# Mutating a nanobody against a DUF2007 protein

An arginine projects from a target helix, with the binder's aromatic rings against its side and an aspartate paired with its charge. The target is a DUF2007 domain-containing protein from Chloroflexota, possibly a single domain of it, and the binder is a nanobody. All structures and outcomes here are computed rather than measured, so they may be mistaken.

Target: MSTQEQLVAICTARQMEAQIIKGRLESEGIPTLLSYESASLVYGLTIDGLGEVKIMVPAHLAKEAKEILGV

Starting nanobody: QVQLQESGGGLVQPGGSLRLSCAASGFTESRHRTSWVRQAPGEGREWVSDINPDGERKFYADSVKGRFTIARDNVKNTLYLLMDSLKSDDTAVYYCARRPFRERPNLPEVSFHWGQGTQVTVSS

This is the structural model for those sequences.
Amino acid sequence: MSTQEQLVAICTARQMEAQIIKGRLESEGIPTLLSYESASLVYGLTIDGLGEVKIMVPAHLAKEAKEILGV
Amino acid sequence: QVQLQESGGGLVQPGGSLRLSCAASGFTESRHRTSWVRQAPGEGREWVSDINPDGERKFYADSVKGRFTIARDNVKNTLYLLMDSLKSDDTAVYYCARRPFRERPNLPEVSFHWGQGTQVTVSS
């Protein structure tokens, strides 16, 4: 029987901010995955209102992650 | 109109010290989470340190822990980064960053206001 870790999105950000957020959360021991939209890849990096990156964390750490980021 | 101005960078030998400052203008009394972020040549931007709005909780990346100290003067609206025991790997442009307050009904968007940066160069 296998166990899976569920990831949930807690916020979005442009590419550069997303990388910084990932480092911030990982400094607290929270594994973080960045999820990109296909439209962002076609148009390059983030344009205002387009190209959002979702910040994904384990569901059981989502509340803590949100508190760390203030969201 | 928010303006962030970093200063205090320079050339220093390994083992040396510098104090960076980030003065904010255009805000009246907003208390935001503020951070130091750096970018080495040819690299992406790396989070270094941040301080909670109350000023009591301070956080550091493992690479600088024990060597860097973040501080904030709420009266002067100025953020500081005290850097000791500098190494060549600390060479980078250092930015201060603030997250503007935004509310979203579902999935909040996080964005930062950036300063122009100050260069720190550590070389023998």

Numbering is sequential along each chain and follows no antibody scheme. Mutated residues belong to the binder, and their contact partners to the target. Each variant is built on, and compared with, the best design so far.

## p.Pro108Thr and p.Phe112Leu

In CDR3, Pro108 rests against target Cys11 and Val71 and shares a backbone hydrogen bond with Thr12. Phe112 lies against Glu17 and Ile20 on the target helix.

The modelled interface deteriorates. The variant cannot be placed reliably, so its contacts are unknown. Losing either proline's rigidity or phenylalanine's broad face could be responsible.

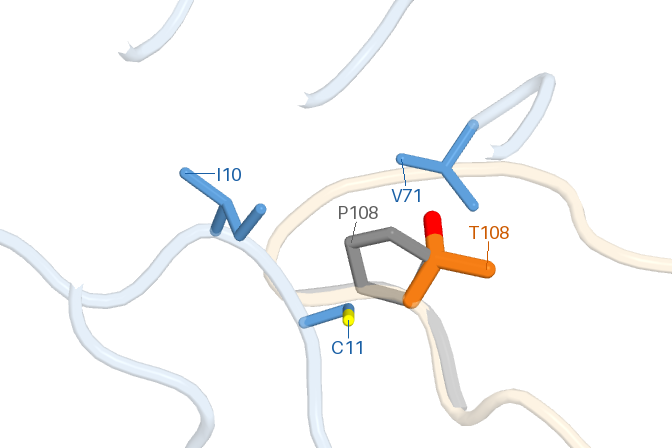
The p.Pro108Thr site, with the old side chain gray, the new one orange, and target Ile10, Cys11 and Val71 blue. These views use one predicted model apiece and draw its polar contacts as dashes; the text follows the consensus of the predictions, so the two can differ.

## p.Arg33Asn, p.Arg99Gly and p.Phe112Val

Arg33 in CDR1 hydrogen-bonds to the backbone of target Ile68. Arg99 in CDR3 does likewise with Leu69 and leans on it, while Phe112 covers Glu17 and Ile20.

Predicted affinity falls sharply, and no dependable binding geometry emerges. All the replacements are shorter and may fail to reach their partners.

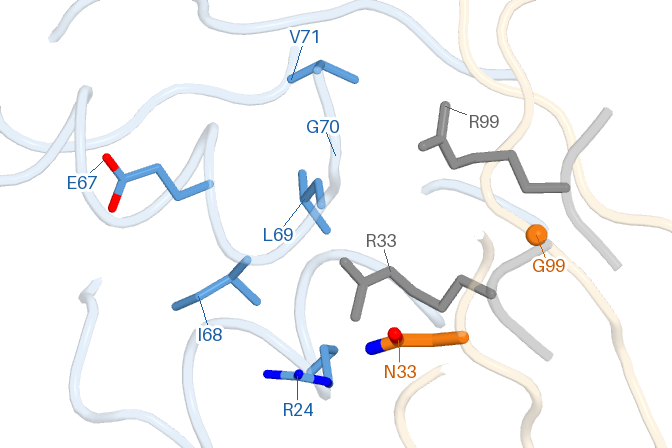
Mutations p.Arg33Asn and p.Arg99Gly beside target Ile68, Leu69 and Gly70.

## p.Glu109Gln and p.Phe112Ile

Glu109 in CDR3 sits near the like charge of target Glu52, and glutamine is its neutral counterpart. Isoleucine replaces the Phe112 ring against Glu17 and Ile20.

This variant underperforms in silico, with its placement unresolved. Any relief of charge repulsion may be outweighed by the poorer fit of a branched side chain at 112.

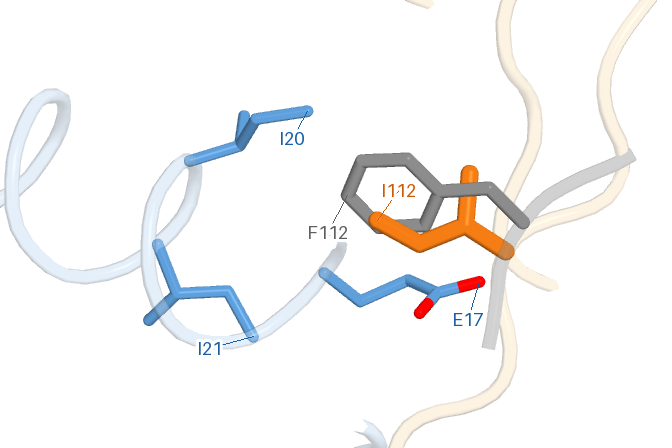
The p.Phe112Ile site with target Glu17, Ile20 and Ile21.

## p.Arg99Ser and p.Phe112His

Serine shortens Arg99, which reaches the backbone of target Leu69. Histidine offers Glu17 and Ile20 a smaller, more polar ring than Phe112.

The predicted loss is large, and no new contacts can be trusted. Serine probably cannot span arginine's distance, and histidine may cover Ile20 poorly.

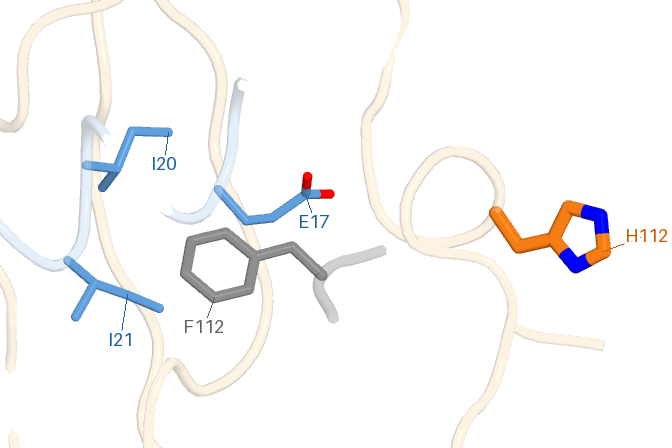
Mutation p.Phe112His overlaid on the earlier pose, near target Glu17, Ile20 and Ile21.

## p.Val110Trp and p.Phe112Lys

Val110 in CDR3 nestles against target Cys11 and Ile21 while its backbone pairs with Thr12. Phe112 lies nearby on Glu17 and Ile20.

The pair is expected to hurt badly. With no credible complex to inspect, plausible causes are crowding by tryptophan and lysine's charge beside a nonpolar surface.

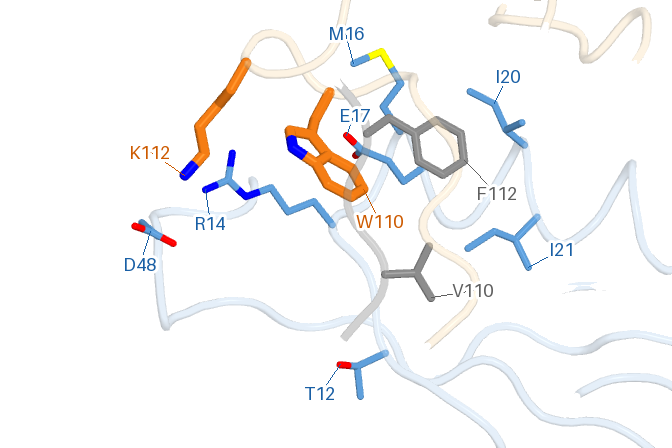
Mutations p.Val110Trp and p.Phe112Lys on the earlier pose, with target Thr12, Glu17, Ile20 and Ile21.

## p.Phe59Leu, p.Leu107Gly and p.Val110Ala

Phe59 in CDR2 flanks target Arg24, the helix arginine. Leu107 in CDR3 lies along the target strand from Ala9 to Thr12, and Val110 meets Cys11 and Ile21.

The modelled interface deteriorates severely, leaving the binder's position uncertain. Each mutation removes nonpolar surface, so together they probably leave too little to bury.

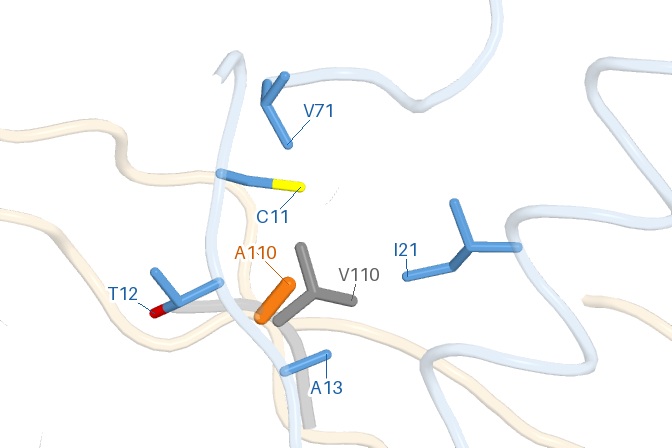
The p.Val110Ala site among target Cys11, Thr12, Ile21 and Val71.

## p.Arg99His and p.Pro108Ser

Arg99 hydrogen-bonds to the backbone of target Leu69, and Pro108 touches Cys11 and Val71.

Predicted affinity falls, and the complex remains ill defined. Histidine has less reach than arginine and serine is more flexible than proline, so either could loosen CDR3's hold.

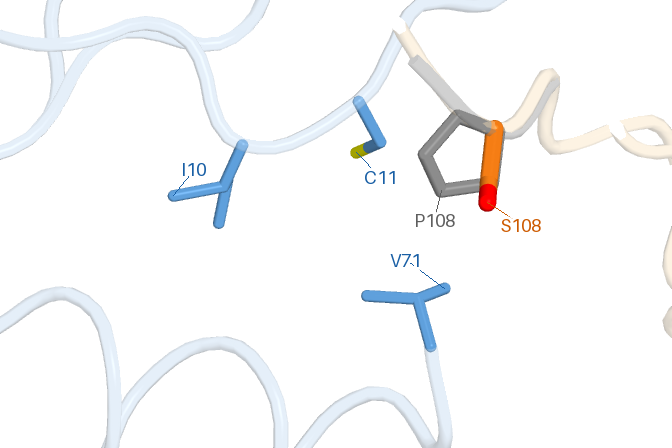
Mutation p.Pro108Ser beside target Ile10, Cys11 and Val71.

## p.Asp50Gly and p.Val110Ile

Asp50 in CDR2 forms a salt bridge with target Arg24. Val110, against Cys11 and Ile21, grows by one carbon.

Predicted affinity is essentially unchanged, so the starting design stays. Gly50 makes no lasting contact, whereas Ile110 keeps valine's partners and adds target Leu69 and Val71. Better packing may offset the missing salt bridge.

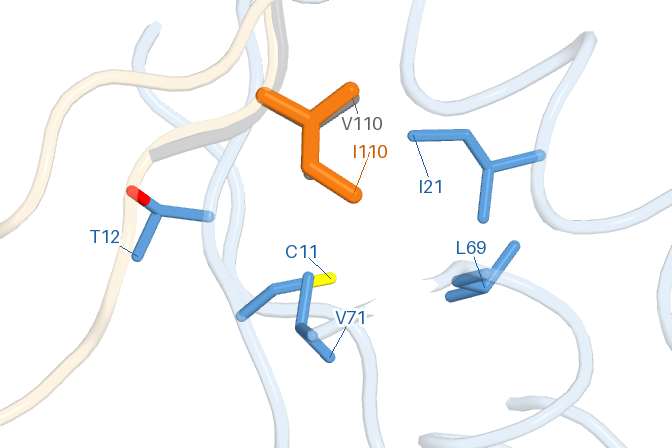
The p.Val110Ile site with target Cys11, Ile21, Leu69 and Val71.

## p.Phe59Trp and p.Pro108Asp

Tryptophan enlarges Phe59 beside target Arg24, and aspartate replaces Pro108 against Cys11 and Val71.

The result is a predicted loss, without a trustworthy arrangement of the chains. A carboxylate probably suits those nonpolar neighbours poorly, though the larger ring could also interfere.

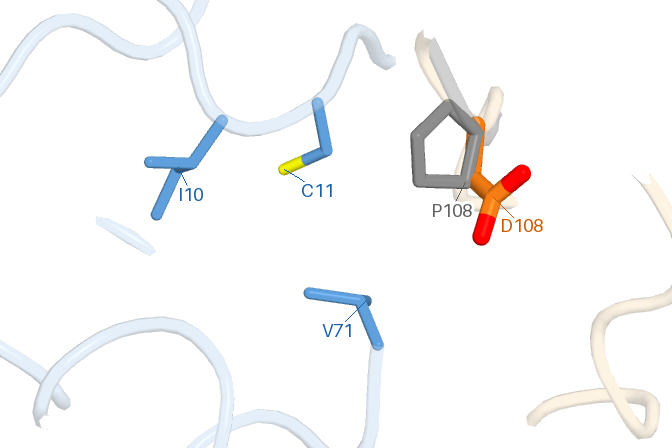
Mutation p.Pro108Asp near target Ile10, Cys11 and Val71.

## p.Glu103Pro and p.Val110Ile

Glu103 in CDR3 has no persistent partner. Val110 contacts target Cys11 and Ile21 and pairs with the Thr12 backbone.

The modelled interface improves, making this the best design so far. Ile110 retains those interactions and again reaches Leu69 and Val71, while Pro103 has no firm contact. Isoleucine probably fills the hollow better, and proline may stiffen the loop, but their contributions are not separated.

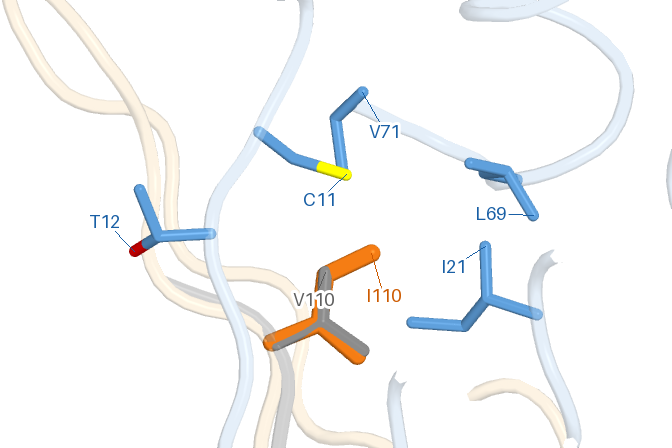
Mutation p.Val110Ile amid target Cys11, Thr12, Ile21, Leu69 and Val71.

## p.Arg33Thr, p.Phe101Ile and p.Arg104Ser

Arg33 now rests on target Leu69 and Gly70. In CDR3, Phe101 only grazes Gly70, and Arg104 has no regular partner.

This variant outperforms in silico, and all its mutations carry forward. Thr33 lets go, Ile101 settles against Gly70, and Ser104 forms a backbone hydrogen bond with Val71. Binder Arg102 gains a similar bond to Gly70, while binder Leu107 loses contact with Lys54. Smaller side chains may let CDR3 lie closer to the target's tail.

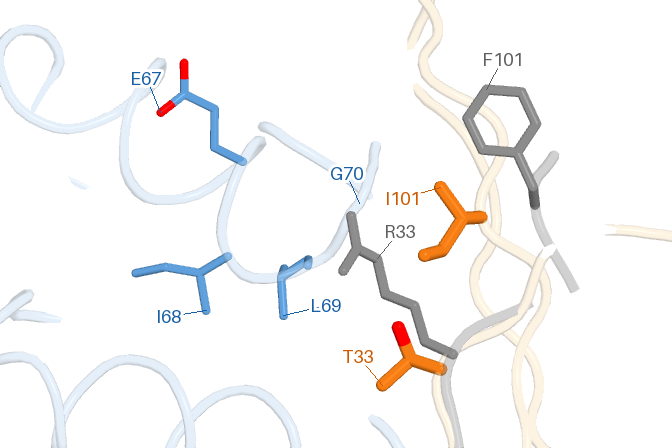
Mutations p.Arg33Thr and p.Phe101Ile beside target Glu67 through Gly70.

## p.Pro105Gly and p.Phe112Tyr

Pro105 in CDR3 brushes target Lys66. Phe112, now against Glu17, Ile20 and Ile21, acquires a hydroxyl group.

Together these are expected to hurt. Gly105 has no stable contact, Tyr112 retains only Glu17, and binder Arg102 loses its bond to Gly70. The hydroxyl may be awkward to accommodate beside the target's isoleucines.

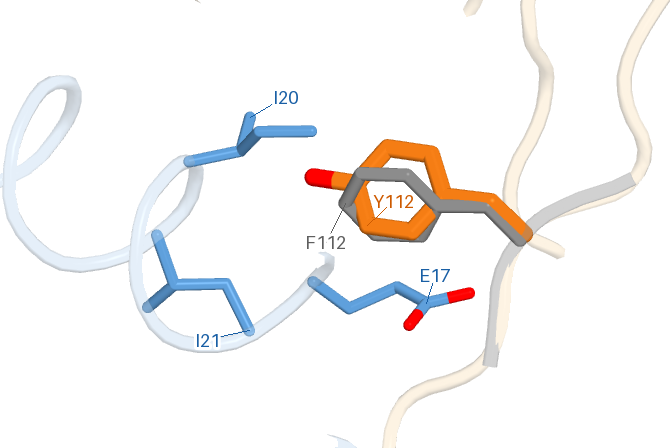
The p.Phe112Tyr site with target Glu17, Ile20 and Ile21.

## p.Pro108Asp and p.Phe112Tyr

Pro108 sits against target Cys11 and Val71, and Phe112 against Glu17, Ile20 and Ile21.

Predicted affinity falls. Asp108 keeps only the Thr12 backbone bond, although Tyr112 holds its partners this time. Elsewhere, binder Ile101 gains Val71 and Leu107 regains Lys54, but hydrogen bonds from binder Arg102 to Gly70 and binder Trp114 to Glu17 disappear. Backbone pairing apparently cannot compensate for added polarity on this surface.

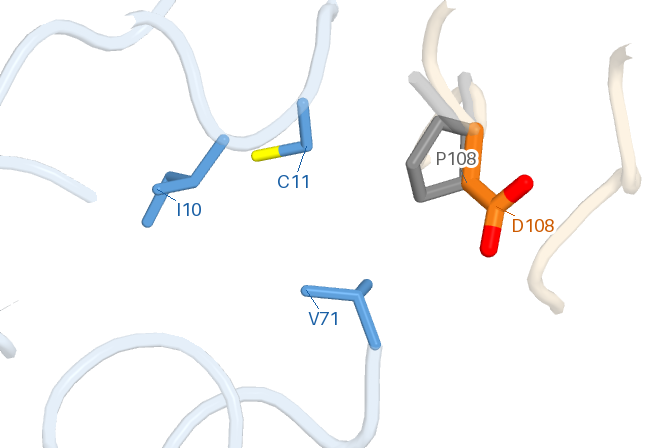
The p.Pro108Asp site facing target Ile10, Cys11 and Val71.

## p.Pro103Trp and p.Leu107Thr

Pro103 lightly touches target Gly70 and Val71, while Leu107 spans Ala9 to Thr12.

The modelled interface deteriorates. Trp103 finds no consistent partner, Thr107 keeps only Ala9 and Cys11, and binder Arg102 loses its Gly70 bond. Threonine seems too short to cover the strand, and removing proline may also loosen the loop.

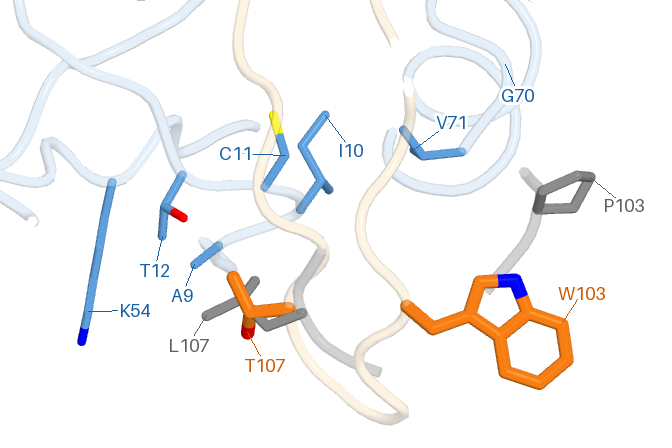
Mutations p.Leu107Thr and p.Pro103Trp with target Ala9 through Thr12, Gly70 and Val71.

## p.Pro100Asp and p.Pro105Gly

Pro100 in CDR3 makes no sustained contact, and Pro105 just skims target Lys66.

Predicted affinity rises, and both mutations are kept. Neither new residue steadily touches the target, but binder Ile101 now reaches Val71. The Arg102 bond to target Gly70 vanishes here too, so it appears dispensable. The contacts do not clearly explain this gain, which may reflect a change in loop shape.

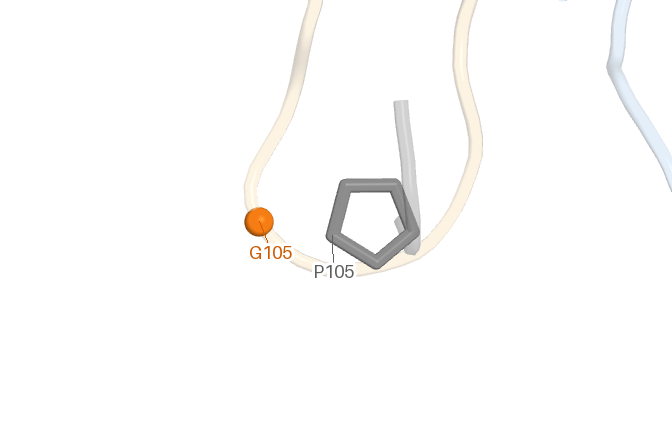
The p.Pro105Gly site, with the old binder overlaid on the new pose and no target residue near enough to draw.

## p.Phe59Trp and p.Ile110Lys

Phe59 borders target Arg24. Ile110 sits among Cys11, Ile21, Leu69 and Val71, its backbone paired with Thr12.

A large predicted loss follows, with no reliable placement, and neither mutation is kept. Burying lysine's charge in a nonpolar hollow is a likely cause, although tryptophan at 59 may contribute.

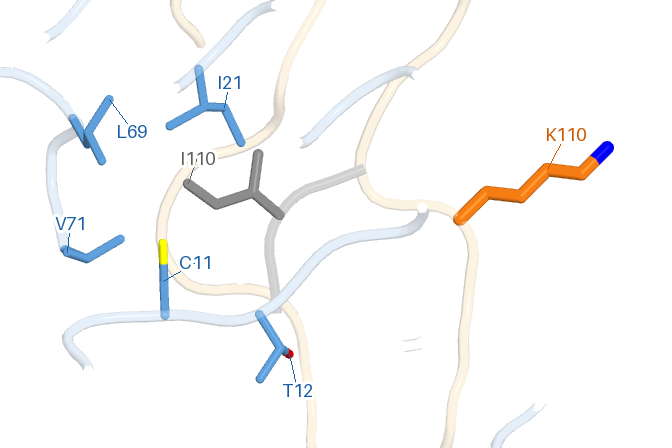
Mutation p.Ile110Lys on the earlier pose, among target Cys11, Ile21, Leu69 and Val71.

## The resulting design

The best design overall combines p.Arg33Thr, p.Pro100Asp, p.Phe101Ile, p.Glu103Pro, p.Arg104Ser, p.Pro105Gly and p.Val110Ile. It far outperforms the start in silico, and its interface is modelled with confidence.

Final nanobody: QVQLQESGGGLVQPGGSLRLSCAASGFTESRHTTSWVRQAPGEGREWVSDINPDGERKFYADSVKGRFTIARDNVKNTLYLLMDSLKSDDTAVYYCARRDIRPSGNLPEISFHWGQGTQVTVSS

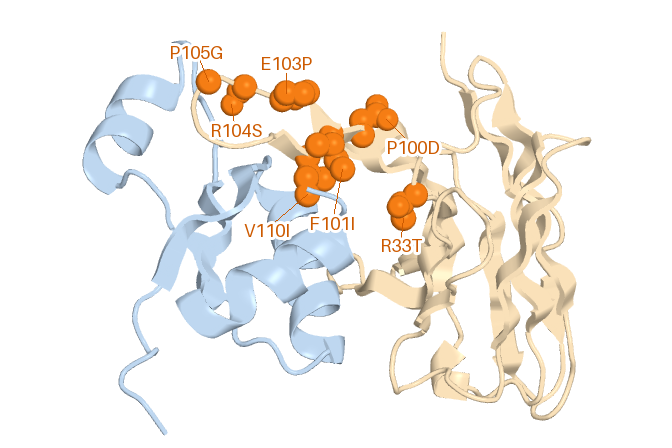
The whole final complex, with the target pale blue, the binder pale orange and the mutated side chains as orange spheres.

## What this target wants

The predictions favor a largely nonpolar CDR3 surface whose backbone, at positions 108 and 110, pairs with target Thr12. Binder Leu107 covers the strand, Pro108 meets Cys11 and Val71, Ile110 fills the adjoining hollow, and Phe112 lays an unsubstituted ring on the helix. Toward the target's tail, they favor a long hydrogen-bond donor at 99 and a compact hydrophobe at 101.

Around this core, the binder's framework residues Val37, Arg45 and Trp114 cover the patch formed by target Met16 and Ile20. Binder Trp47 and Phe59 flank target Arg24, and Asp50 supplies its countercharge.

Because mutations came in groups, rules for single positions remain inferences. The predictions allow reshaping of the lightly engaged loop from 100 to 105. They argue against shortening Arg99 or Leu107, replacing Phe112, placing polar residues at 108, or putting a tiny, bulky or charged side chain at 110.